Designing an antibody Fv against a Bacillaceae ABC transporter

How does an antibody grip a surface where charged and oily side chains lie side by side? That was the problem at this largely helical site on an ABC transporter from Bacillaceae, possibly a single domain of it. Arginines, lysines and glutamates are costly to take out of water without polar partners, while their aromatic neighbors suit a nonpolar cover. All structures and binding effects here were computed, and none was measured.

Target sequence: MKPLHEVFHNWQEKLDQDEWYFGHFFEEITTSMTSEEAFQYIPVVIQELVKLRNGFLIGEMVDFLHAVYEVANTTEIHPVLIQEKENLEGIIRKFWDEYSQQAFSEFKKSLRWK

Starting Fv: VH: QVQLVQSGAEVKKPGASVKVSCKASGYTFTDYLIEWVRQAPRQGLEWMGEIDPNFGETRLNQKFKDRVTMTRDTSTSTVYMELSSLRSEDTAVYYCAREQPPVYFGYWGQGTLVTVSS VL: DIVMTQTPLSLSVTPGQPASISCRSSQSFLDDDIPIYVYWYLHKPGQPPQLLIYETSNRFSGVPDRFSGSGSGTDFTLKISRVEAEDVGVYYCMQFYGQLATFGGGTKVEIK

The two are predicted to dock like this:
Amino acid sequence: MKPLHEVFHNWQEKLDQDEWYFGHFFEEITTSMTSEEAFQYIPVVIQELVKLRNGFLIGEMVDFLHAVYEVANTTEIHPVLIQEKENLEGIIRKFWDEYSQQAFSEFKKSLRWK
Amino acid sequence: QVQLVQSGAEVKKPGASVKVSCKASGYTFTDYLIEWVRQAPRQGLEWMGEIDPNFGETRLNQKFKDRVTMTRDTSTSTVYMELSSLRSEDTAVYYCAREQPPVYFGYWGQGTLVTVSS
Amino acid sequence: DIVMTQTPLSLSVTPGQPASISCRSSQSFLDDDIPIYVYWYLHKPGQPPQLLIYETSNRFSGVPDRFSGSGSGTDFTLKISRVEAEDVGVYYCMQFYGQLATFGGGTKVEIK
Repeated sequence: MKPLHEVFHNWQEKLDQDEWYFGHFFEEITTSMTSEEAFQYIPVVIQELVKLRNGFLIGEMVDFLHAVYEVANTTEIHPVLIQEKENLEGIIRKFWDEYSQQAFSEFKKSLRWK
Repeated sequence: QVQLVQSGAEVKKPGASVKVSCKASGYTFTDYLIEWVRQAPRQGLEWMGEIDPNFGETRLNQKFKDRVTMTRDTSTSTVYMELSSLRSEDTAVYYCAREQPPVYFGYWGQGTLVTVSS
Repeated sequence: DIVMTQTPLSLSVTPGQPASISCRSSQSFLDDDIPIYVYWYLHKPGQPPQLLIYETSNRFSGVPDRFSGSGSGTDFTLKISRVEAEDVGVYYCMQFYGQLATFGGGTKVEIK
């Protein structure tokens, strides 16, 4: 399985050449996962998400987190989400855009997470 | 231990430019944003903008956008803030600060006094 | 866009007595999912600013427990339960929303 942080390497050039770049990269990761593997992968996604400084990338990674949660097939709130909630809200607030905020709102609703 | 050490005080004439440096140590330079904040005499703190040292990207307060350039040199772990077309109103102490993810400014440089006088 | 208004502008306090500083945001971006957070800084004479409180109510590392922050919506408060001589300086609230940091005008705290 590719390291998740590799998705960001030259991402603008890759996206310019393939408008589906992020979808293709993320789908390669999720297609091979069992539900248990997906739930255990949530901390890896959060580790990368809290480092982001770009609203578009934050939105993409939140959507990926949501997709990983769909594979996990649960509404259980992973402990890492509780630990990092203030940081997640902070980066979305600081790097606010419509996409990242909408993605995060939809993700929280899917888990009934307040 | 995290340190930000700034260049020394400067005296400039109106219309000139000034370039203030901020050398970082005690952490991985490219992992954290650097903020610039100034304070004019008898006035409050004013945020000027920030730079991402990893990619060189900047986000600037609109008030300064046409006059401020921020750059970095990763080989020396140093950021620079250049303010052009100086006026007497630009007389201030200029600070760099490291942004603690995601938002707060936890570590500050010692400040650089820039005096603009004819 | 957002103006942060601090009151009072200055405060003269007898040592050992409490102090309270208010900060009000000119806009309420009440996002039901993401609350507004405020950050408090102290600027002592001859020193750079120092962070006291982050995310409205959390003390930064090394900040004494006599400092506390609270608030929600547009109204935020910094309290000092017992003012000491070392607490003299100008206190600033800050917010960082929509890629713009905005400081309040400052509150000067002096010892009587």

Numbering ran sequentially along each chain, following no antibody scheme. Antibody residues are marked heavy or light, and unmarked residues belong to the target. Each mutant was made from, and compared with, the best design so far, the incumbent.

1. Light Ile34→Lys changed a CDR-L1 residue nestled among the target's Glu89, Ile92, Arg93 and Phe104. The mutation was computed to be unfavorable and was dropped. The mutant could not be placed reliably on the target; probably a positive charge suited neither the nonpolar patch nor nearby Arg93.

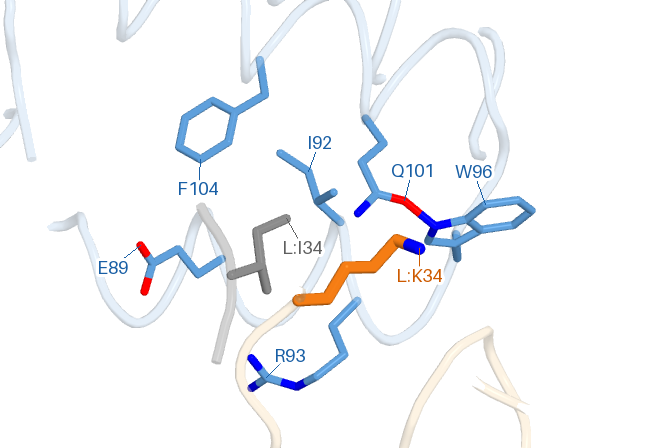
Light Ile34→Lys is overlaid on the earlier pose, with the old side chain gray, the new one orange, and target residues including Glu89, Ile92, Arg93 and Phe104 blue. Each close-up shows one of several predicted models, with close polar atoms joined by dashes; some don't hold up in repeat predictions, and the text doesn't count them.

2. Light Tyr39→Phe and light Asn58→Asp altered residues that only grazed Arg93 and Glu86, respectively. The pair came out neutral, so the incumbent stayed. Light Phe39 made no lasting contact, and light Asp58 sat near the like-charged Glu86, a repulsion perhaps softened by water.

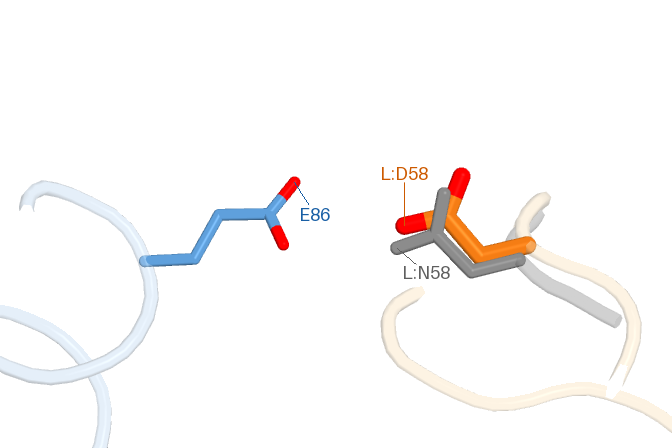
Light Asn58→Asp is shown beside target Glu86.

3. In CDR-L3, light Phe96→Ala removed a ring that lay against Lys94. This was expected to hurt and was set aside. No dependable structure emerged, but alanine was presumably too short to cover the lysine's hydrocarbon stem.

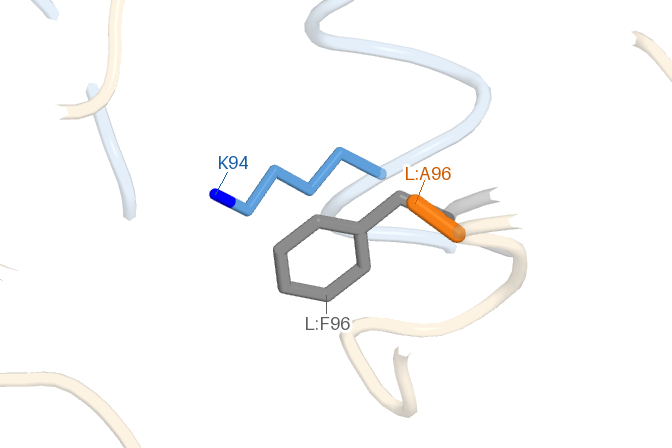
Light Phe96→Ala is shown with target Lys94.

4. Heavy Pro101→Leu came with light Tyr37→Phe. The proline had rested on Arg53, while the tyrosine had leaned on Arg93 and hydrogen-bonded to Glu89. Predicted binding hardly changed, and neither mutation was kept. The leucine reached Val50 and Asn87, and the phenylalanine held Arg93 without the hydrogen bond, so gains and losses may have canceled.

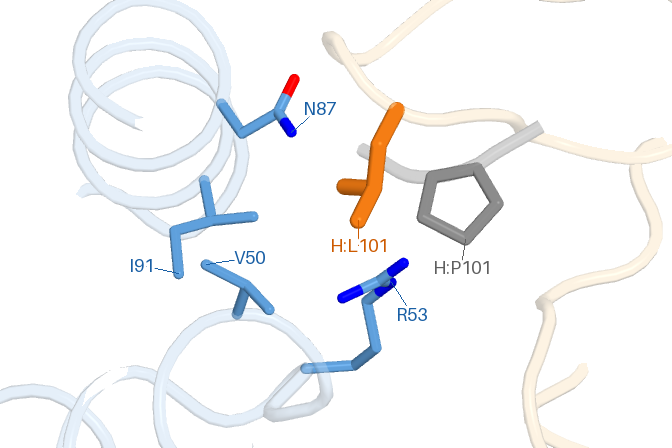
Heavy Pro101→Leu appears among target Val50, Arg53, Asn87 and Ile91.

5. Heavy Val103→Gln replaced a CDR-H3 residue seated against Gly90 and Lys94. Computed to be unfavorable, it was discarded. Its binding geometry was uncertain, though a longer, polar side chain plausibly fitted poorly where glycine allowed a close approach to the helix.

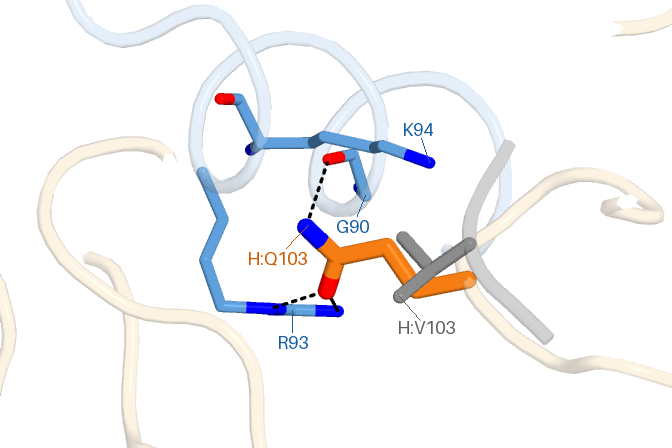
Heavy Val103→Gln is shown with target Gly90, Arg93 and Lys94.

6. Heavy Pro102→Glu and light Tyr37→Asp introduced two acids, the first at a contact with Asn87, the second at contacts with Glu89 and Arg93. Together they were expected to hurt, and the incumbent remained. With no trustworthy complex to inspect, repulsion from Glu86 and Glu89 was only a possible explanation.

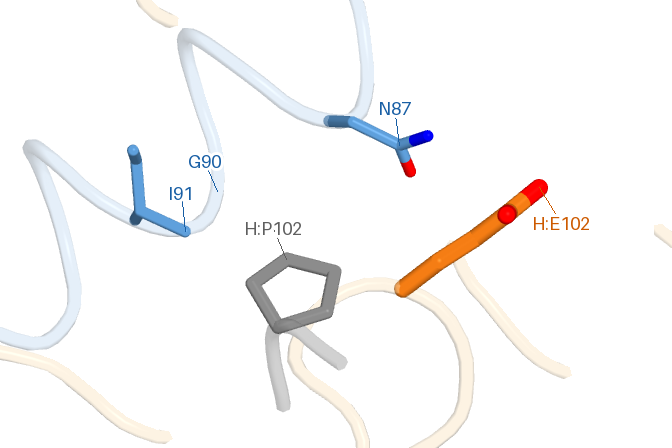
Heavy Pro102→Glu is overlaid on the earlier pose, near target Asn87, Gly90 and Ile91.

7. Light Tyr39→Gln changed a residue that brushed Arg93, and light Tyr97→Asp one that pressed against Arg93 and Trp96. The computed effect was unfavorable, so both were dropped. The mutant's placement was unclear. Losing the ring beside Trp96 seemed a likely cost, although neither mutation was tested alone.

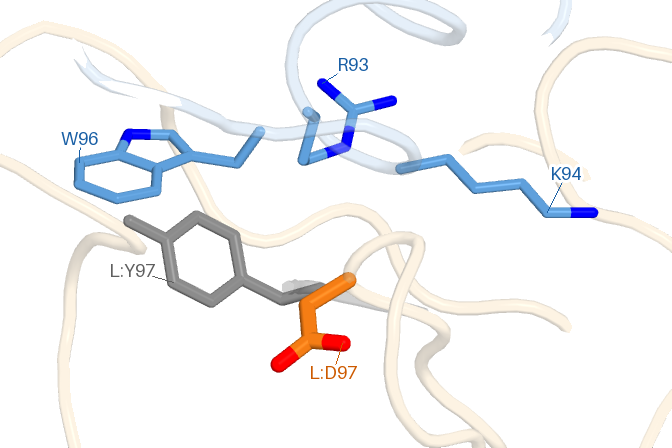
Light Tyr97→Asp is overlaid on the earlier pose, with target Arg93, Lys94 and Trp96.

8. Heavy Leu33→Val and heavy Arg59→Asn shortened side chains touching Arg53 and Phe95, respectively. They were expected neither to help nor to hurt, and were not retained. Both contacts faded and heavy Pro102 left Asn87, while light Tyr97 gained a hydrogen bond to Trp96. The lost contacts were apparently minor or compensated.

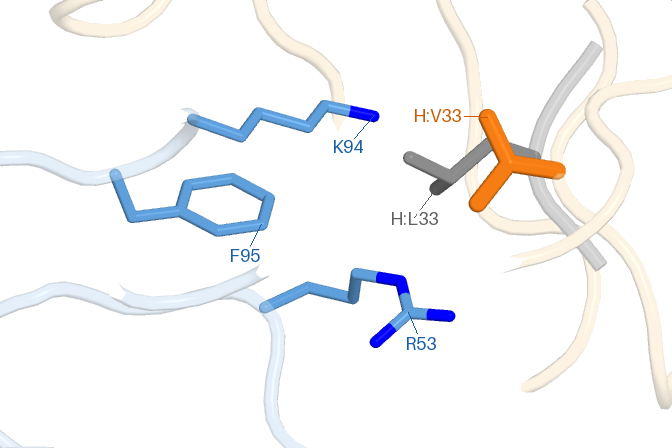
Heavy Leu33→Val appears with target Arg53, Lys94 and Phe95.

9. Light Gly98→Asn added a side chain where the CDR-L3 backbone hydrogen-bonded to that of Arg93. This mutant was computed to be strongly favorable and became the incumbent. The asparagine made backbone-to-backbone hydrogen bonds with both Arg93 and Lys94 and lay against Trp96, while light Ile36 came to touch Arg93. Better backbone pairing and added packing probably explained the gain.

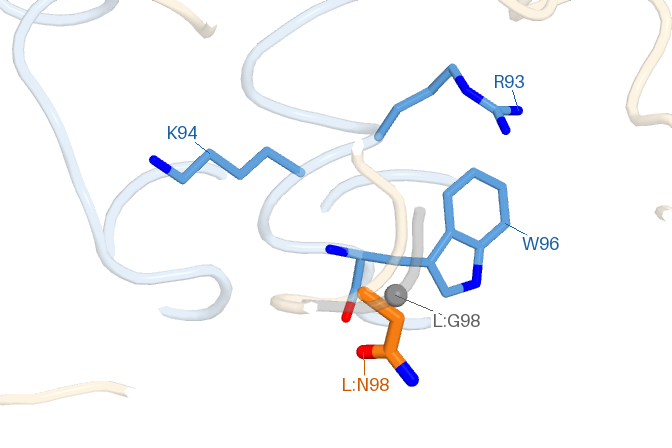
Light Gly98→Asn is shown with target Arg93, Lys94 and Trp96.

10. Heavy Leu33→Phe enlarged a residue now only skimming Arg53 and Lys94, and heavy Pro102→Gln replaced one resting on Asn87 and Ile91. The combination was expected to hurt badly and was rejected. No reliable arrangement was found; crowding by the ring or a loosened CDR-H3 could have been responsible.

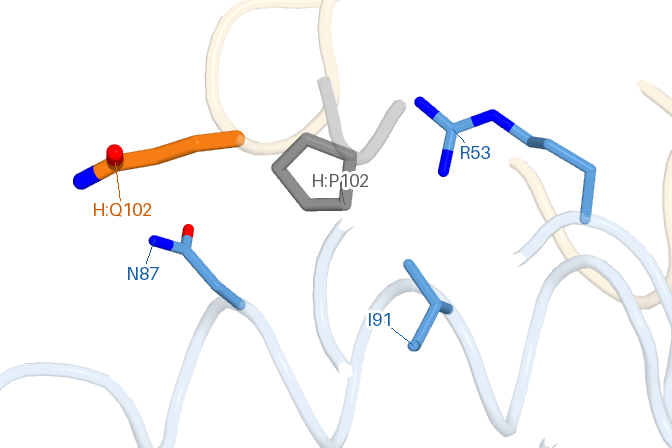
Heavy Pro102→Gln is overlaid on the earlier pose, near target Arg53, Asn87 and Ile91.

11. Light Phe96→His exchanged the ring against Lys94 for a smaller, more polar one. The change was computed to be strongly unfavorable, leaving the incumbent in place. New contacts could not be assigned, but together with the alanine mutant this suggested a need for a large, nonpolar side chain.

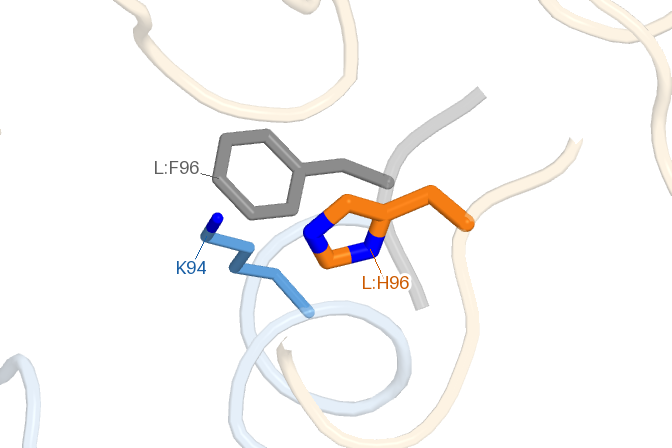
Light Phe96→His is shown beside target Lys94.

12. Heavy Pro101→Leu returned, this time with light Tyr37→Val. In the incumbent, the proline scarcely reached Arg53, and the tyrosine touched Glu86 and Glu89, hydrogen-bonding to the latter. The pair was expected to help, and both were carried forward. The leucine covered Val50, Asn87 and Ile91, and the valine met Arg93, which gained a salt bridge to light Glu55 and a hydrogen bond to the backbone of light Pro35. Heavy Pro102 shifted from Asn87 and Ile91 to Glu86, and heavy Glu99 lost its salt bridge with Arg53. Nonpolar cover and a better-paired Arg93 may have outweighed the losses, but neither mutation could be credited alone.

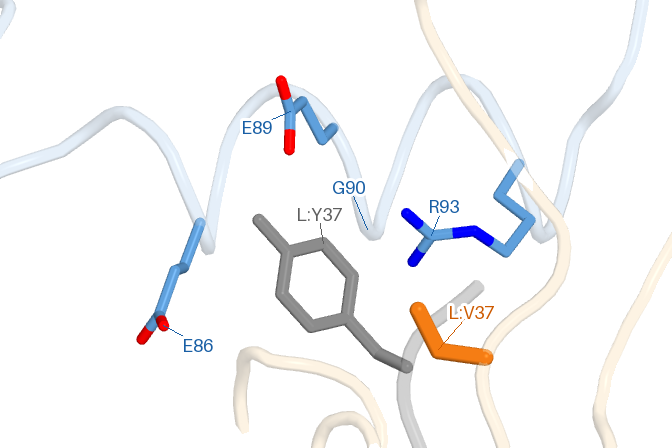
Light Tyr37→Val appears among target Glu86, Glu89, Gly90 and Arg93.

13. Light Phe29→Arg and light Tyr97→Phe altered two rings touching Trp96, the second also touching Arg93. The computed result was favorable, and this mutant took over as incumbent. The arginine made no stable target contact, while light Phe97 kept both partners. Light Leu30 gained contact with Arg93, and heavy Val103 left Lys94. The tyrosine hydroxyl seemed dispensable, but the contacts did not clearly explain the gain.

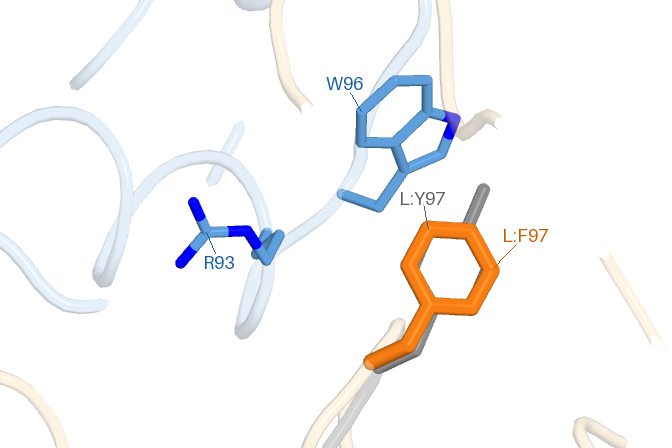
Light Tyr97→Phe is shown with target Arg93 and Trp96.

14. Heavy Glu99→Asp shortened a salt-bridge partner of Lys94, while light Asn98→Leu replaced the residue that touched Trp96 and paired with the backbone of Arg93 and Lys94. Expected to hurt greatly, they were discarded. The salt bridge and Trp96 contact survived, but those backbone hydrogen bonds vanished. Heavy Leu101 left Val50 and Asn87, and heavy Val103 left Gly90, although heavy Tyr104 met Lys94. Either mutation might have unseated the loops.

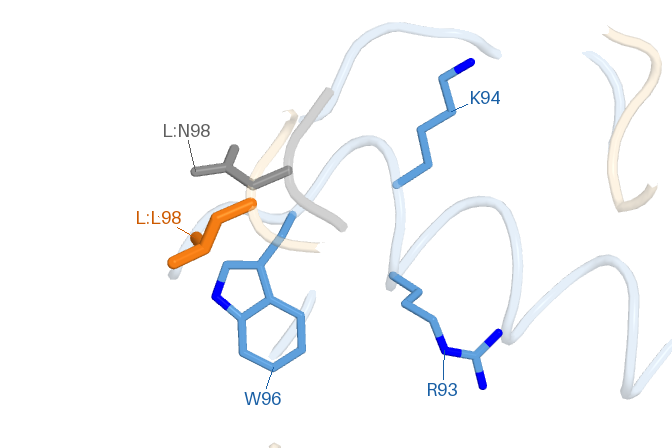
Light Asn98→Leu appears with target Arg93, Lys94 and Trp96.

15. Light Asn58→Arg changed a CDR-L2 residue that by now hydrogen-bonded to Glu86. It was computed to be neutral and was not adopted. The arginine lay against Glu86 in a salt bridge, and heavy Val103 regained Lys94. Since aspartate had also been tolerated here, charge at this position probably mattered little.

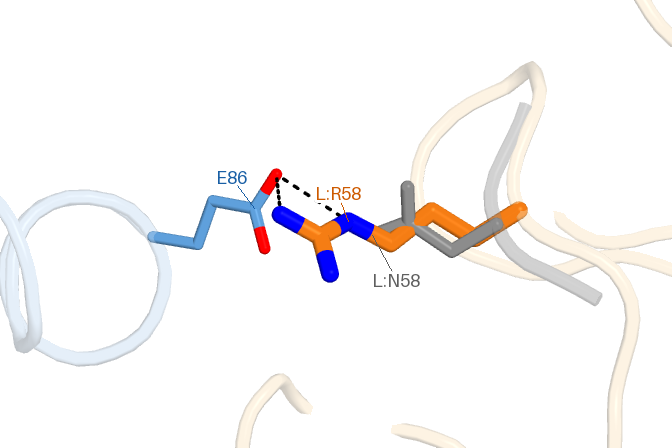
Light Asn58→Arg is shown beside target Glu86.

16. Heavy Asp52→Leu in CDR-H2 and heavy Phe105→Ile in CDR-H3 changed residues with no persistent target contact. The pair was computed to be strongly unfavorable and was dropped. Neither new residue engaged the target, yet heavy Leu101 lost Val50 and Asn87, and heavy Val103 lost Gly90. Heavy Arg59, Pro102 and Tyr104 found new contacts that evidently did not compensate. One or both original residues may have supported loop shape.

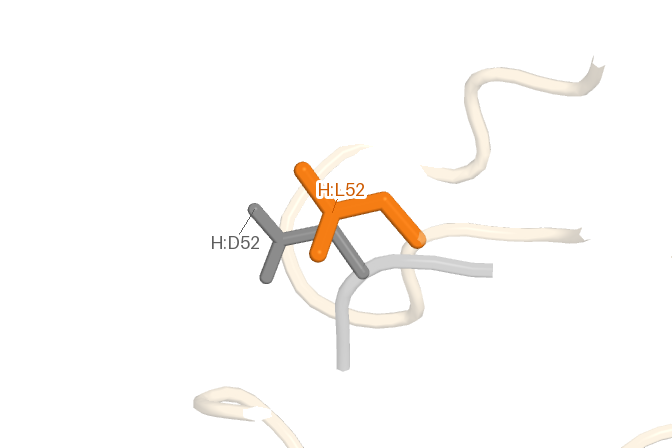
Heavy Asp52→Leu is shown with no target residue close enough to draw.

The best design was mutant 13, whose predicted binding was far more favorable than that of the starting Fv, with a confidently modelled interface. It carried heavy Pro101→Leu and light Phe29→Arg, Tyr37→Val, Tyr97→Phe and Gly98→Asn.

Final Fv: VH: QVQLVQSGAEVKKPGASVKVSCKASGYTFTDYLIEWVRQAPRQGLEWMGEIDPNFGETRLNQKFKDRVTMTRDTSTSTVYMELSSLRSEDTAVYYCAREQLPVYFGYWGQGTLVTVSS VL: DIVMTQTPLSLSVTPGQPASISCRSSQSRLDDDIPIVVYWYLHKPGQPPQLLIYETSNRFSGVPDRFSGSGSGTDFTLKISRVEAEDVGVYYCMQFFNQLATFGGGTKVEIK

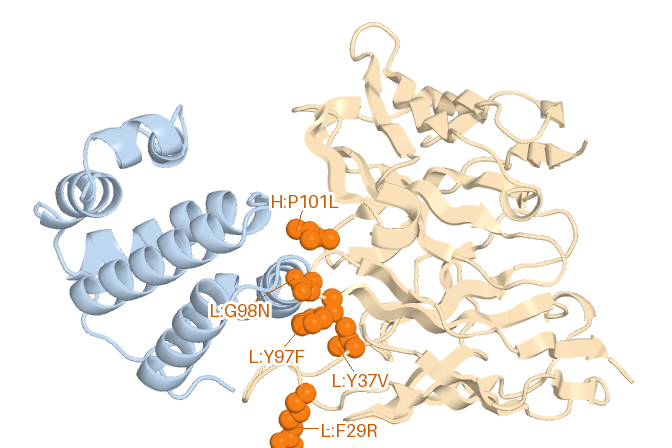
The final complex is shown with the target pale blue, the antibody pale orange, and side chains that differ from the start as orange spheres.

So what did this target want? The predictions favored a grip centered on Arg93 through Trp96, with light Asn98 and light Gln99 pairing with the target backbone. Lys94 took acids at heavy 35, 50 and 99 and a nonpolar ring at light 96. Arg93 took a salt bridge from light Glu55 and nonpolar cover from light Ile34, Val37 and Phe97, the last also touching Trp96. Along the helices, the favored design placed heavy Leu101, Pro102 and a compact Val103.

The predictions argued against lysine at light 34, glutamine at heavy 103, and small or polar residues at light 96. Less certainly, because the mutations came in pairs, they disfavored acids at light 37 and 97, polar replacements for heavy Pro102, leucine at light 98, and changes to possible loop supports such as heavy Asp52 and Phe105.